# Mutating a helical minibinder against a Methylophaga LprI family protein

The surface covered by the binder was a patch of helices and loops on a lysozyme inhibitor LprI family protein from Methylophaga. It mixed methionine, leucine and isoleucine side chains with glutamates and small polar residues. All structures and outcomes described here were predicted by computation, and none was tested experimentally.

Target sequence: MRKTVLVMMGMGLISSIAHAESETHPCQSASDEKSMYDCLQQELKQAETKLSDVYDRLETRYKEDASELMDNPSQADYLAKAQDAWHQYRQTSCDFETYESRTGTGFGSIYTACLLEKTQQRTNYLQWFVDNP

Starting binder, 94 residues: MSEIARYLQRYQESFDRYAAAKESLPNASLEAVETYLQFLRQQLIAILNVLLARQDADADSEEYQELKRLFYRLAKLLSDAERQYRERRRQQQQ

The predicted pose of the binder on its target:
């Protein structure tokens, strides 16, 4: 009766040794769920701060442009609407993407990783406009 | 073969073995089920580390997106197996 499980354990031992890959990233030293979650939460906070900084730089530029051109609605107004829509998209998309794992171990890390990825993507998207006035 | 394609192949093969092994869990000892769950948790962290490390270089690649889908499938496999384990523990306590 235990023979079937023992065979699977043998295969698992070859593949399942939780070993940090040789890749470099901010959370590479996290080896369990709690440490991964804590690391990802800190990374998310930093990513959200960076996004806020990039957004504020664009907002300032486009408000200066709007004041000079008397635009209404201005590009700053559309930026604000796009950011609000993006924030809703981030939250609802991650609820959707992670739904089937929501009761399992590691969900906090899975969900936080989803938020982090989308926040970094949004930051990169807005950064292009900073770099290409 | 690219690095991301090698990761995908490795973790897909591992997933297939763990998914097949789940059919044996209802008849396995609780200790064996607990060991199976621990291996899945380790694999989930391992794939997540790869996804985090390779995002900047590989996010647009088909292999990266397949690995991300595999990550979610593994998370579901773990969640389902944990639910089964909890129900089995609850019934033994009645």
């Amino acid at each position: 009766m235990r023979k079937t499980v023992l065979v699977m354990m043998g295969m698992g031992l070859i593949s399942s040794i939780a070993h940090a890959e040789s890749e470099t990233h901010p959370c590479q030293s996290a080896s369990d769920e709690k440490s991964m979650y804590d690391c990802l939460q800190q990374e998310l906070k930093q990513a959200e701060t960076k996004l806020s900084d990039v957004y504020d730089r664009l907002e300032t530029r486009y408000k200066e442009d709007a004041s000079e051109l008397m635009d209404n609605p201005s590009q700053a107004d559309y930026l604000a609407k796009a950011q609000d829509a993006w924030h809703q998209y981030r939250q609802t998309s991650c609820d959707f993407e992670t739904y089937e794992s929501r009761t399992g171990t590691g969900f906090g890390s899975i969900y936080t990783a989803c938020l982090l990825e989308k926040t970094q993507q949004r930051t990169n998207y807005l950064q292009w406009f900073v770099d290409n006035p | 073969m690219s690095e991301i394609a090698r990761y995908l192949q490795r973790y897909q093969e591992s997933f297939d073995r763990y998914a097949a092994a789940k059919e044996s869990l209802p008849n396995a000892s609780l200790e064996a089920v607990e060991t199976y769950l621990q291996f899945l948790r380790q694999q989930l962290i391992a794939i997540l580390n790869v996804l985090l490390a390779r995002q900047d270089a590989d996010a647009d690649s088909e292999e990266y997106q397949e690995l991300k889908r595999l990550f979610y499938r593994l998370a579901k496999l773990l969640s389902d197996a944990e639910r089964q384990y909890r129900e089995r523990r609850r019934q033994q306590q009645q």

In the starting model, binder helix 2 lay across target H25, M36, L40 and I110, and helix 3 ran past target E97, E100 and T105. Helix 1 met the target's N-terminal stretch. Each round applied script-chosen mutations to the incumbent, the best binder up to that point.

## Helix 2 and the target's N-terminal stretch

Round 1 introduced L44→R/L52→G/Y64→I. On helix 2, L44 had rested against target I110, and L52 against target H25 and L40, while Y64 on helix 3 only grazed target E117. In silico, the variant's predicted affinity declined sharply relative to the incumbent. It could not be placed reliably on the target. Putting a charge beside isoleucine and removing a leucine side chain could each have spoiled nonpolar packing, but their effects were not separated.

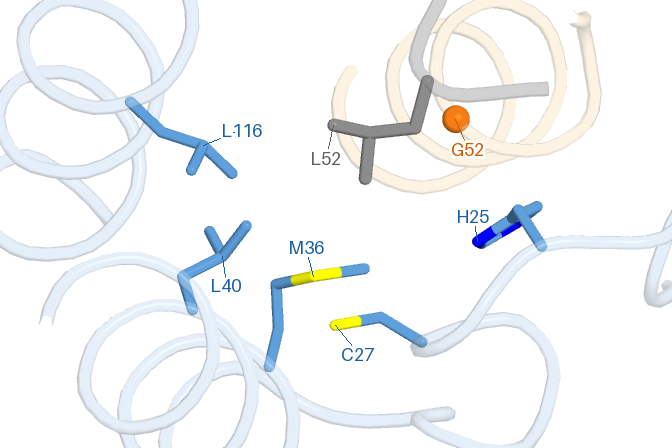
L52→G, with the variant laid onto the earlier pose, showing the old side chain in gray, the new residue in orange, and target H25, C27, M36, L40 and L116 in blue. These views use one predicted model apiece and draw its polar contacts as dashes; only those that persist from model to model count as bonds in the text.

Round 2 tried Y18→F/A32→D/Q43→E on helices 1 and 2. Of the original residues, only A32 reached the target consistently, brushing its M9. In our computational screen, the combination was predicted to leave binding essentially unchanged. The binder shifted, with F18 against target M9 and L13, D32 against target L6, and E43 hydrogen-bonded to target S16. Extra contacts along this stretch apparently brought little net benefit.

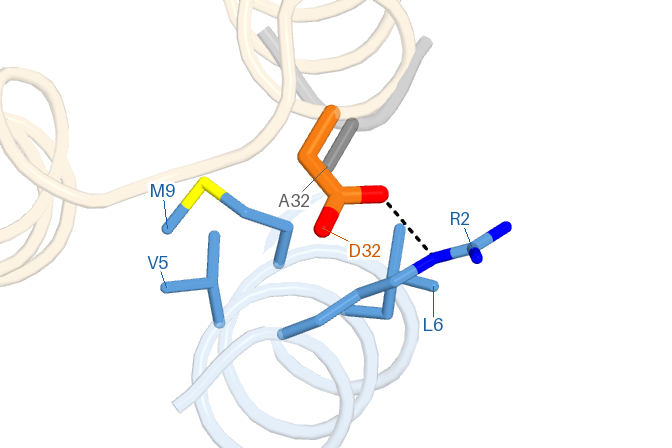
A32→D beside target R2, V5, L6 and M9.

Round 3 made R10→H on helix 1, where the arginine had formed a salt bridge with target E21. It seemed from the prediction that the variant bound about as strongly as the incumbent. H10 hydrogen-bonded to the backbone of target S16 and leaned on target H19, while binder Y18 picked up target L13. Either the salt bridge mattered little or these contacts compensated for it.

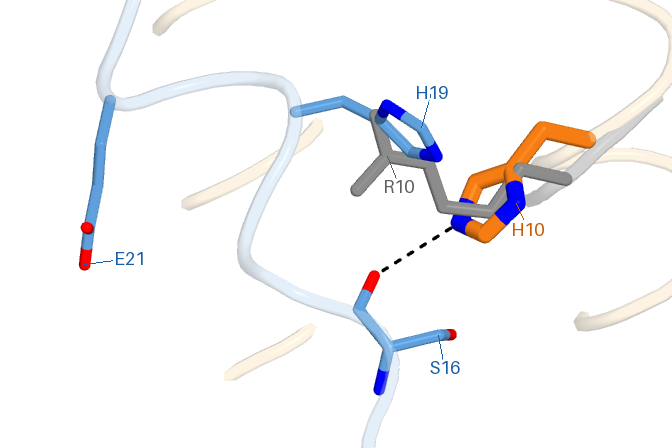
R10→H with target S16, H19 and E21.

## Polar contacts around the interface

Round 4 combined R10→E/N49→Q/E82→R, one mutation on each helix. R10 had paired with target E21, N49 had hydrogen-bonded to target H25, and E82 to both the backbone and side chain of target T105. The variant was expected to show much weaker binding than the incumbent. No dependable binding arrangement emerged. Two charge reversals and a longer amide may have disrupted polar pairings, though this round could not apportion the blame.

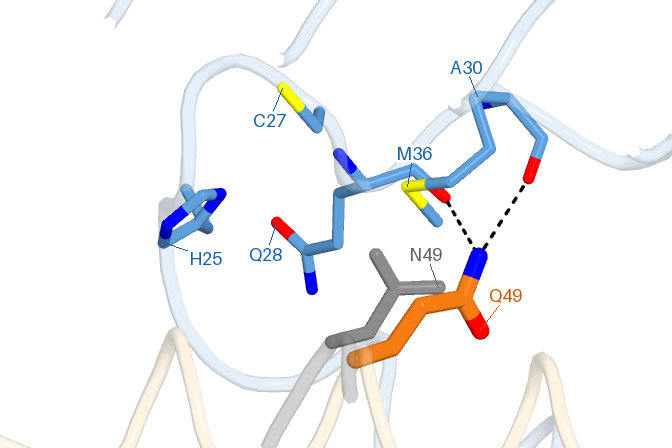
N49→Q among target H25, C27, Q28, A30 and M36.

Round 5 tested K76→Y on helix 3, where the lysine had lain against target E100 and formed a salt bridge with it. The computed effect on binding was negative. Tyrosine still touched that glutamate but offered no complementary charge, a plausible cause of the decline. Elsewhere, binder L48 gained target A113, and binder R41 stopped packing against target T105. The starting design remained the incumbent.

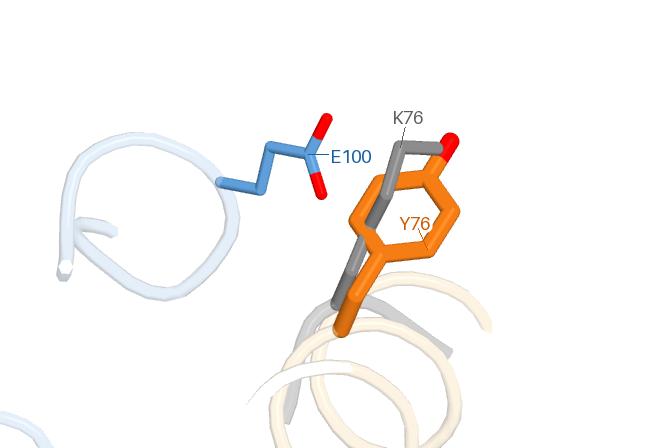
K76→Y next to target E100.

## Helix 2 and the target loop leading to M36

Round 6 introduced A21→I/Q42→H. A21 on helix 1 had just reached target M8, and Q42 on helix 2 had no persistent partner. In silico, the variant's predicted affinity improved over the incumbent, and both mutations were carried forward. I21 made no lasting contact and H42 only skimmed target S31, so their own contacts did not explain the gain. The effect may have been indirect: binder I45 gained target S31 and E33, and binder R41 moved its packing from target T105 to E33.

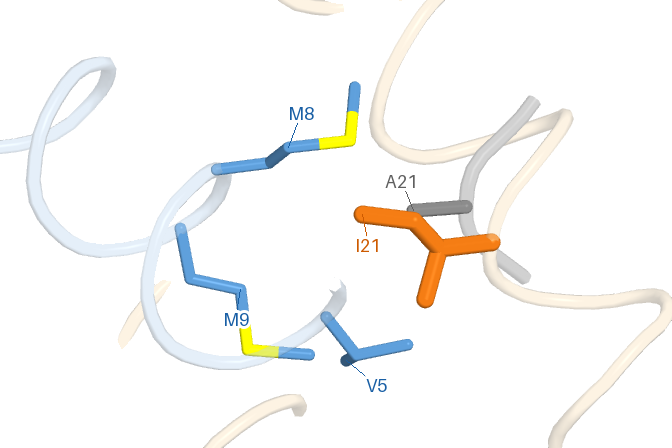
A21→I near target V5, M8 and M9.

Round 7 made R41→N/Q43→S/I45→F on helix 2. R41 had touched target E33 and hydrogen-bonded to target T105, Q43 had no regular contact, and I45 had nestled against target S31, D32, E33 and M36. Our screen predicted that the set would weaken binding greatly. In a shifted pose, N41 hardly reached target E33, and F45 kept only target E33 and M36. Binder L48 and L52 lost target M36 and L40, respectively, although helix 1 regained target E21. A shorter residue at 41 and a bulkier one at 45 may together have unseated helix 2.

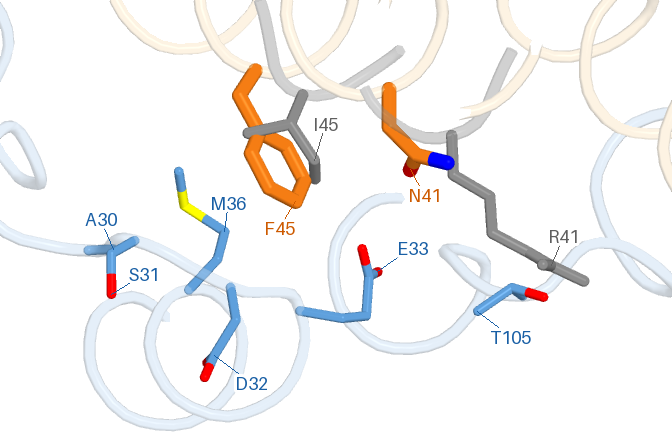
I45→F and R41→N with target A30, S31, D32, E33, M36 and T105.

Round 8 tested N49→K. In the incumbent, this helix 2 asparagine made only glancing contact with target C27, Q28, A30 and M36. The modelled variant seemed to bind more strongly than the incumbent, and it took over that role. K49 hydrogen-bonded to the backbone of target Q28 and A30 and lay against target Q28 and M36, while binder I45 gave up target S31 and M36. Lysine probably suited the site because its amine could reach the loop's carbonyls while its long carbon chain supplied packing.

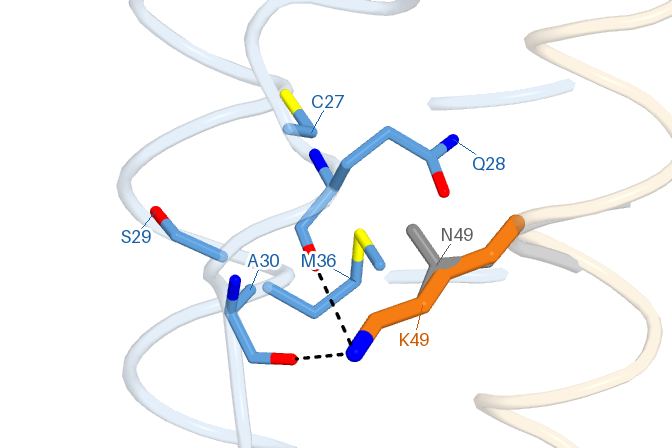
N49→K beside target C27, Q28, S29, A30 and M36.

Round 9 tried R54→Y, farther along helix 2, where the arginine had no sustained contact with the target. The variant was expected to show binding on par with the incumbent and was not kept. Tyrosine found no partner either, which probably explained the tolerance. The pose moved, adding a hydrogen bond from binder Y64 to target E117 but bringing binder K68 near the similarly charged target K118.

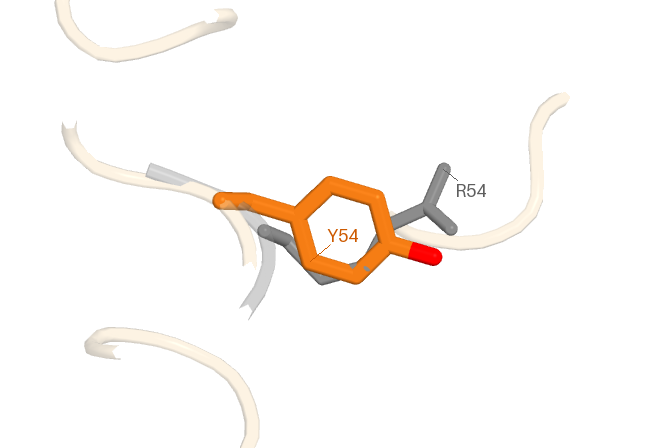
R54→Y, with no target residue close enough to be drawn.

Round 10 made K49→T, replacing the lysine that engaged target Q28, A30 and M36. The predicted effect on binding was strongly negative. Threonine retained only packing against target Q28. As the binder shifted, its L44 lost target I110, its R41 traded packing on target E33 for T105, and its K68 gained a salt bridge to target E97. The short, branched side chain was presumably unable to span the gap to the loop backbone, consistent with the advantage of lysine over asparagine.

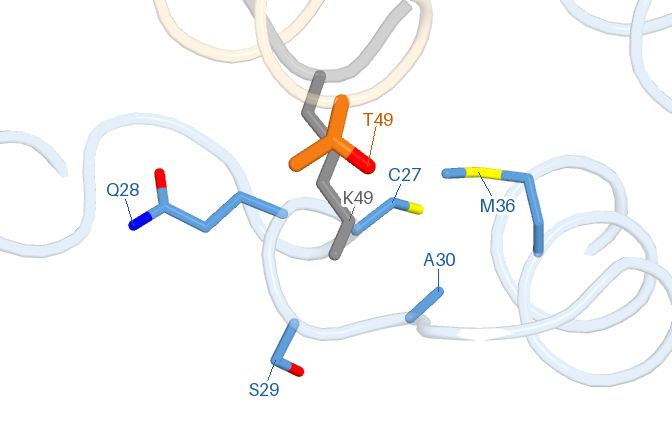
K49→T beside target C27, Q28, S29, A30 and M36.

## Helix 1 and the helix 3 edge

Round 11 tested S14→T at a helix 1 position with no stable target contact. In silico, the variant's predicted affinity was on par with the incumbent, which stayed in place. Threonine likewise remained unengaged, so its extra methyl group apparently had little to act on.

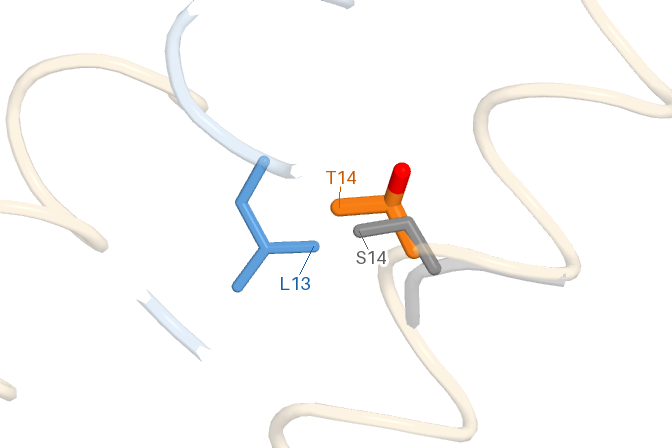
S14→T with target L13.

Round 12 combined S14→R/A75→G/S79→A. S14 had no partner on the target. On helix 3, A75 had lightly touched target S101 and I110, and S79 had sat against target S101 and hydrogen-bonded to target T103. In our screen, the combination was predicted to strengthen binding, and all three mutations entered the incumbent. R14 stayed unengaged, G75 kept the same faint contacts, and A79 kept target S101 without the hydrogen bond. The binder resettled, with L44 meeting target G106, Y72 meeting target T98, and the A53 backbone hydrogen-bonding to target H25. Smaller residues on helix 3 may have allowed a better fit, but no mutation was isolated.

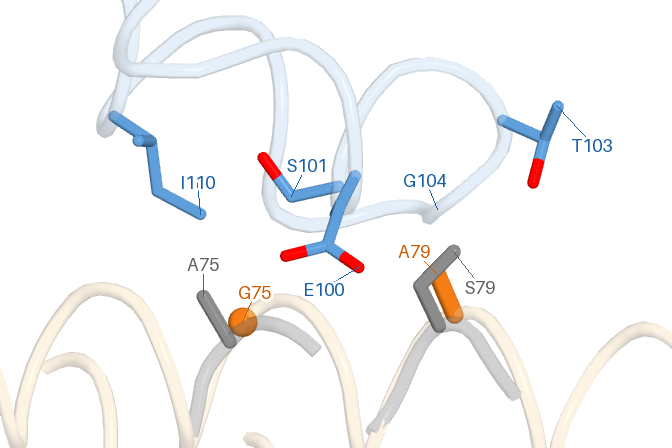
S79→A and A75→G facing target E100, S101, T103, G104 and I110.

## The nonpolar patch and the target's T105 loop

Round 13 introduced L52→R/F71→Y/A79→K. L52 on helix 2 had covered target P26 and L40, while on helix 3 F71 rested on target I110 and A79 on target S101. It seemed from the prediction that the variant bound far less strongly than the incumbent. Its position on the target was left uncertain. Long, charged side chains at two packing sites were a likely problem, and the added hydroxyl near isoleucine may have contributed.

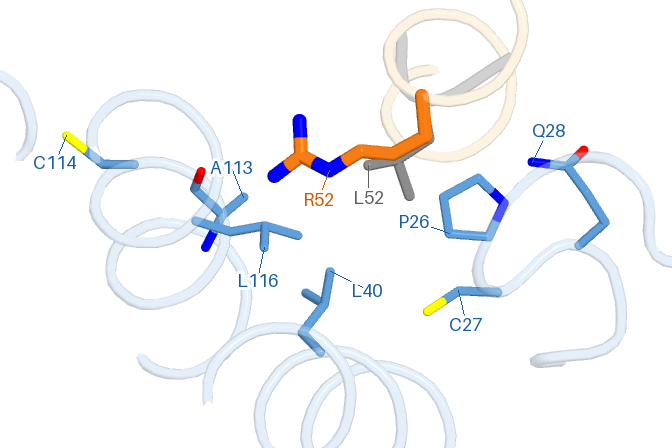
L52→R, laid onto the earlier pose, with target P26, C27, Q28, L40, A113, C114 and L116.

Round 14 tested E82→Y on helix 3. The glutamate had lain against target T105, hydrogen-bonding to its backbone and side chain. The variant was expected to show far weaker binding than the incumbent. This mutation alone left no trustworthy pose. A carboxylate can accept hydrogen bonds from a backbone amide and a hydroxyl at once, an arrangement that a bulky phenol probably could not reproduce.

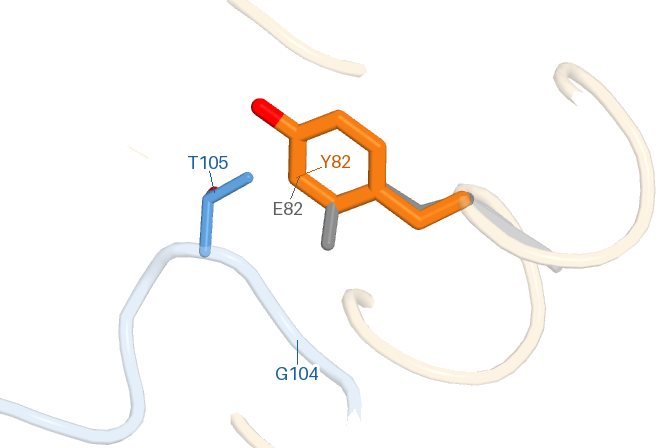
E82→Y, laid onto the earlier pose, with target G104 and T105.

Round 15 made I45→F/L48→M on helix 2. I45 had contacted target D32 and M36, and L48 target M36 and A113. The computed effect on binding was negative. F45 now met target E33 and M36, and M48 met target M36, S109 and I110. The displaced binder gained some packing through R41, L52 and Q55, but lost L44's contact with target G106, K49's packing against target A30, and A53's hydrogen bond to target H25. Both replacements were nonpolar, suggesting that shape mattered as well as hydrophobicity.

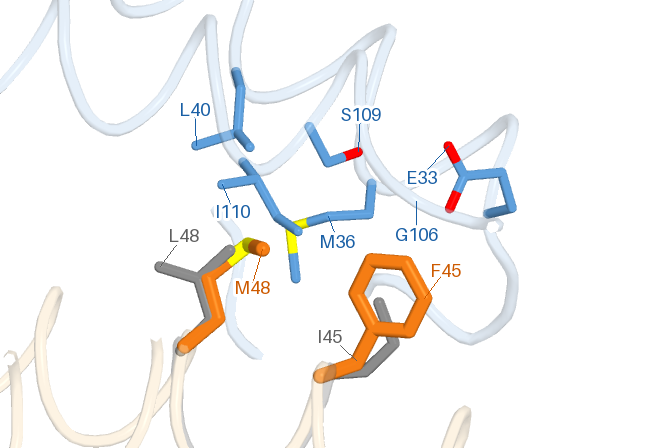
I45→F and L48→M, with the old binder laid onto the new pose, beside target E33, M36, L40, G106, S109 and I110.

Round 16 tried L48→N/A79→F, changing the leucine against target M36 and A113 and the alanine against target S101. In silico, the variant's predicted affinity fell far below the incumbent's. No convincing complex was obtained. A polar amide may have been costly to bury in the nonpolar patch, and a large ring may have crowded helix 3 away from the target; either could have been responsible.

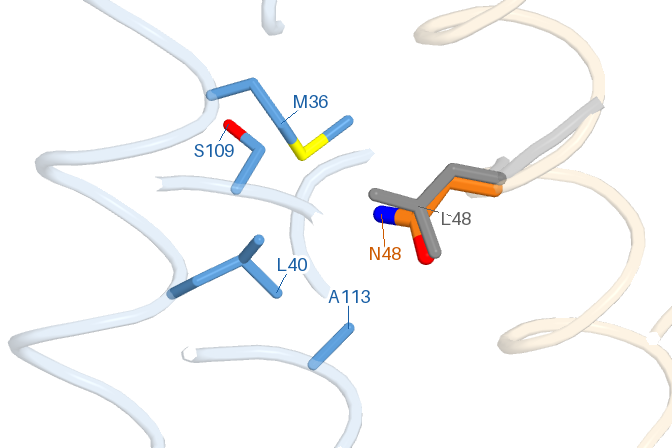
L48→N, laid onto the earlier pose, with target M36, L40, S109 and A113.

Round 17 tested E82→R alone, again replacing the glutamate that held target T105. Our screen predicted that it would weaken binding severely. Arginine still lay against the threonine but made neither hydrogen bond. Binder R41 also lost its hydrogen bond to target T105, A53 its bond to target H25, and K49 its packing against target A30. Together with the tyrosine result, this suggested that the loop needed a compact hydrogen-bond acceptor, and that this mutation could have sufficed for the decline in round 4.

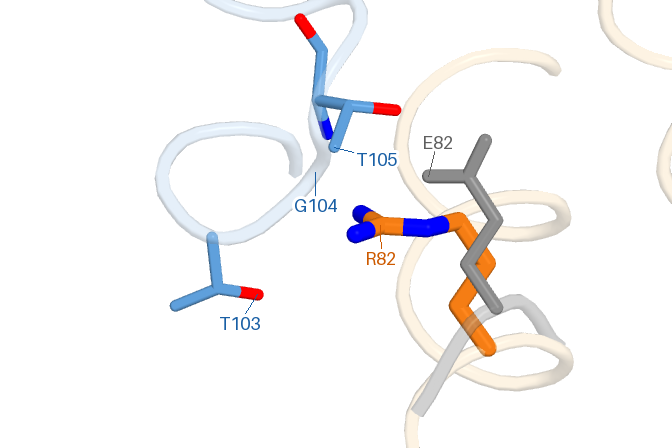
E82→R with target T103, G104 and T105.

## The interface as a whole

The best design was the incumbent from round 12, carrying S14→R/A21→I/Q42→H/N49→K/A75→G/S79→A. It was predicted to bind far better than the start, and its interface was modelled with confidence.

Final binder: MSEIARYLQRYQERFDRYAAIKESLPNASLEAVETYLQFLRHQLIAILKVLLARQDADADSEEYQELKRLFYRLGKLLADAERQYRERRRQQQQ

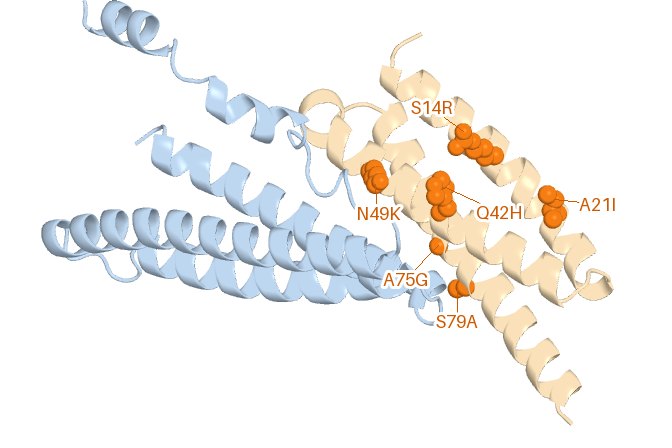
The whole final complex, with the target in pale blue, the binder in pale orange, and side chains that differ from the start as orange spheres.

The predictions favored an interface carried by binder helices 2 and 3. At its center, aliphatic L44, I45, L48 and L52 and aromatic F71 and Y72 covered target M36, L40, I110 and A113. Variants that put charged, polar or differently shaped residues in this center all fared worse, although each carried several mutations.

The clearest preferences were at two target loops: a long hydrogen-bond donor, lysine, at binder position 49 for the backbone of target Q28 and A30, and a carboxylate at binder position 82 for target T105. Threonine at 49 and tyrosine or arginine at 82 were strongly disfavored. Lysine was preferred to tyrosine at binder position 76 beside target E100, although the final model showed packing there without a salt bridge. Binder R41, Q55, K68 and R83 added polar links to target T105, Q120, E117 and T103, respectively.

More tentatively, the predictions favored small residues at binder positions 75 and 79 and disfavored bulk at 45 and 79. Added contacts with the target's N-terminal stretch brought no evident gain. Overall, they favored keeping the nonpolar center intact and giving each flanking target loop a hydrogen-bond partner of suitable length and chemistry.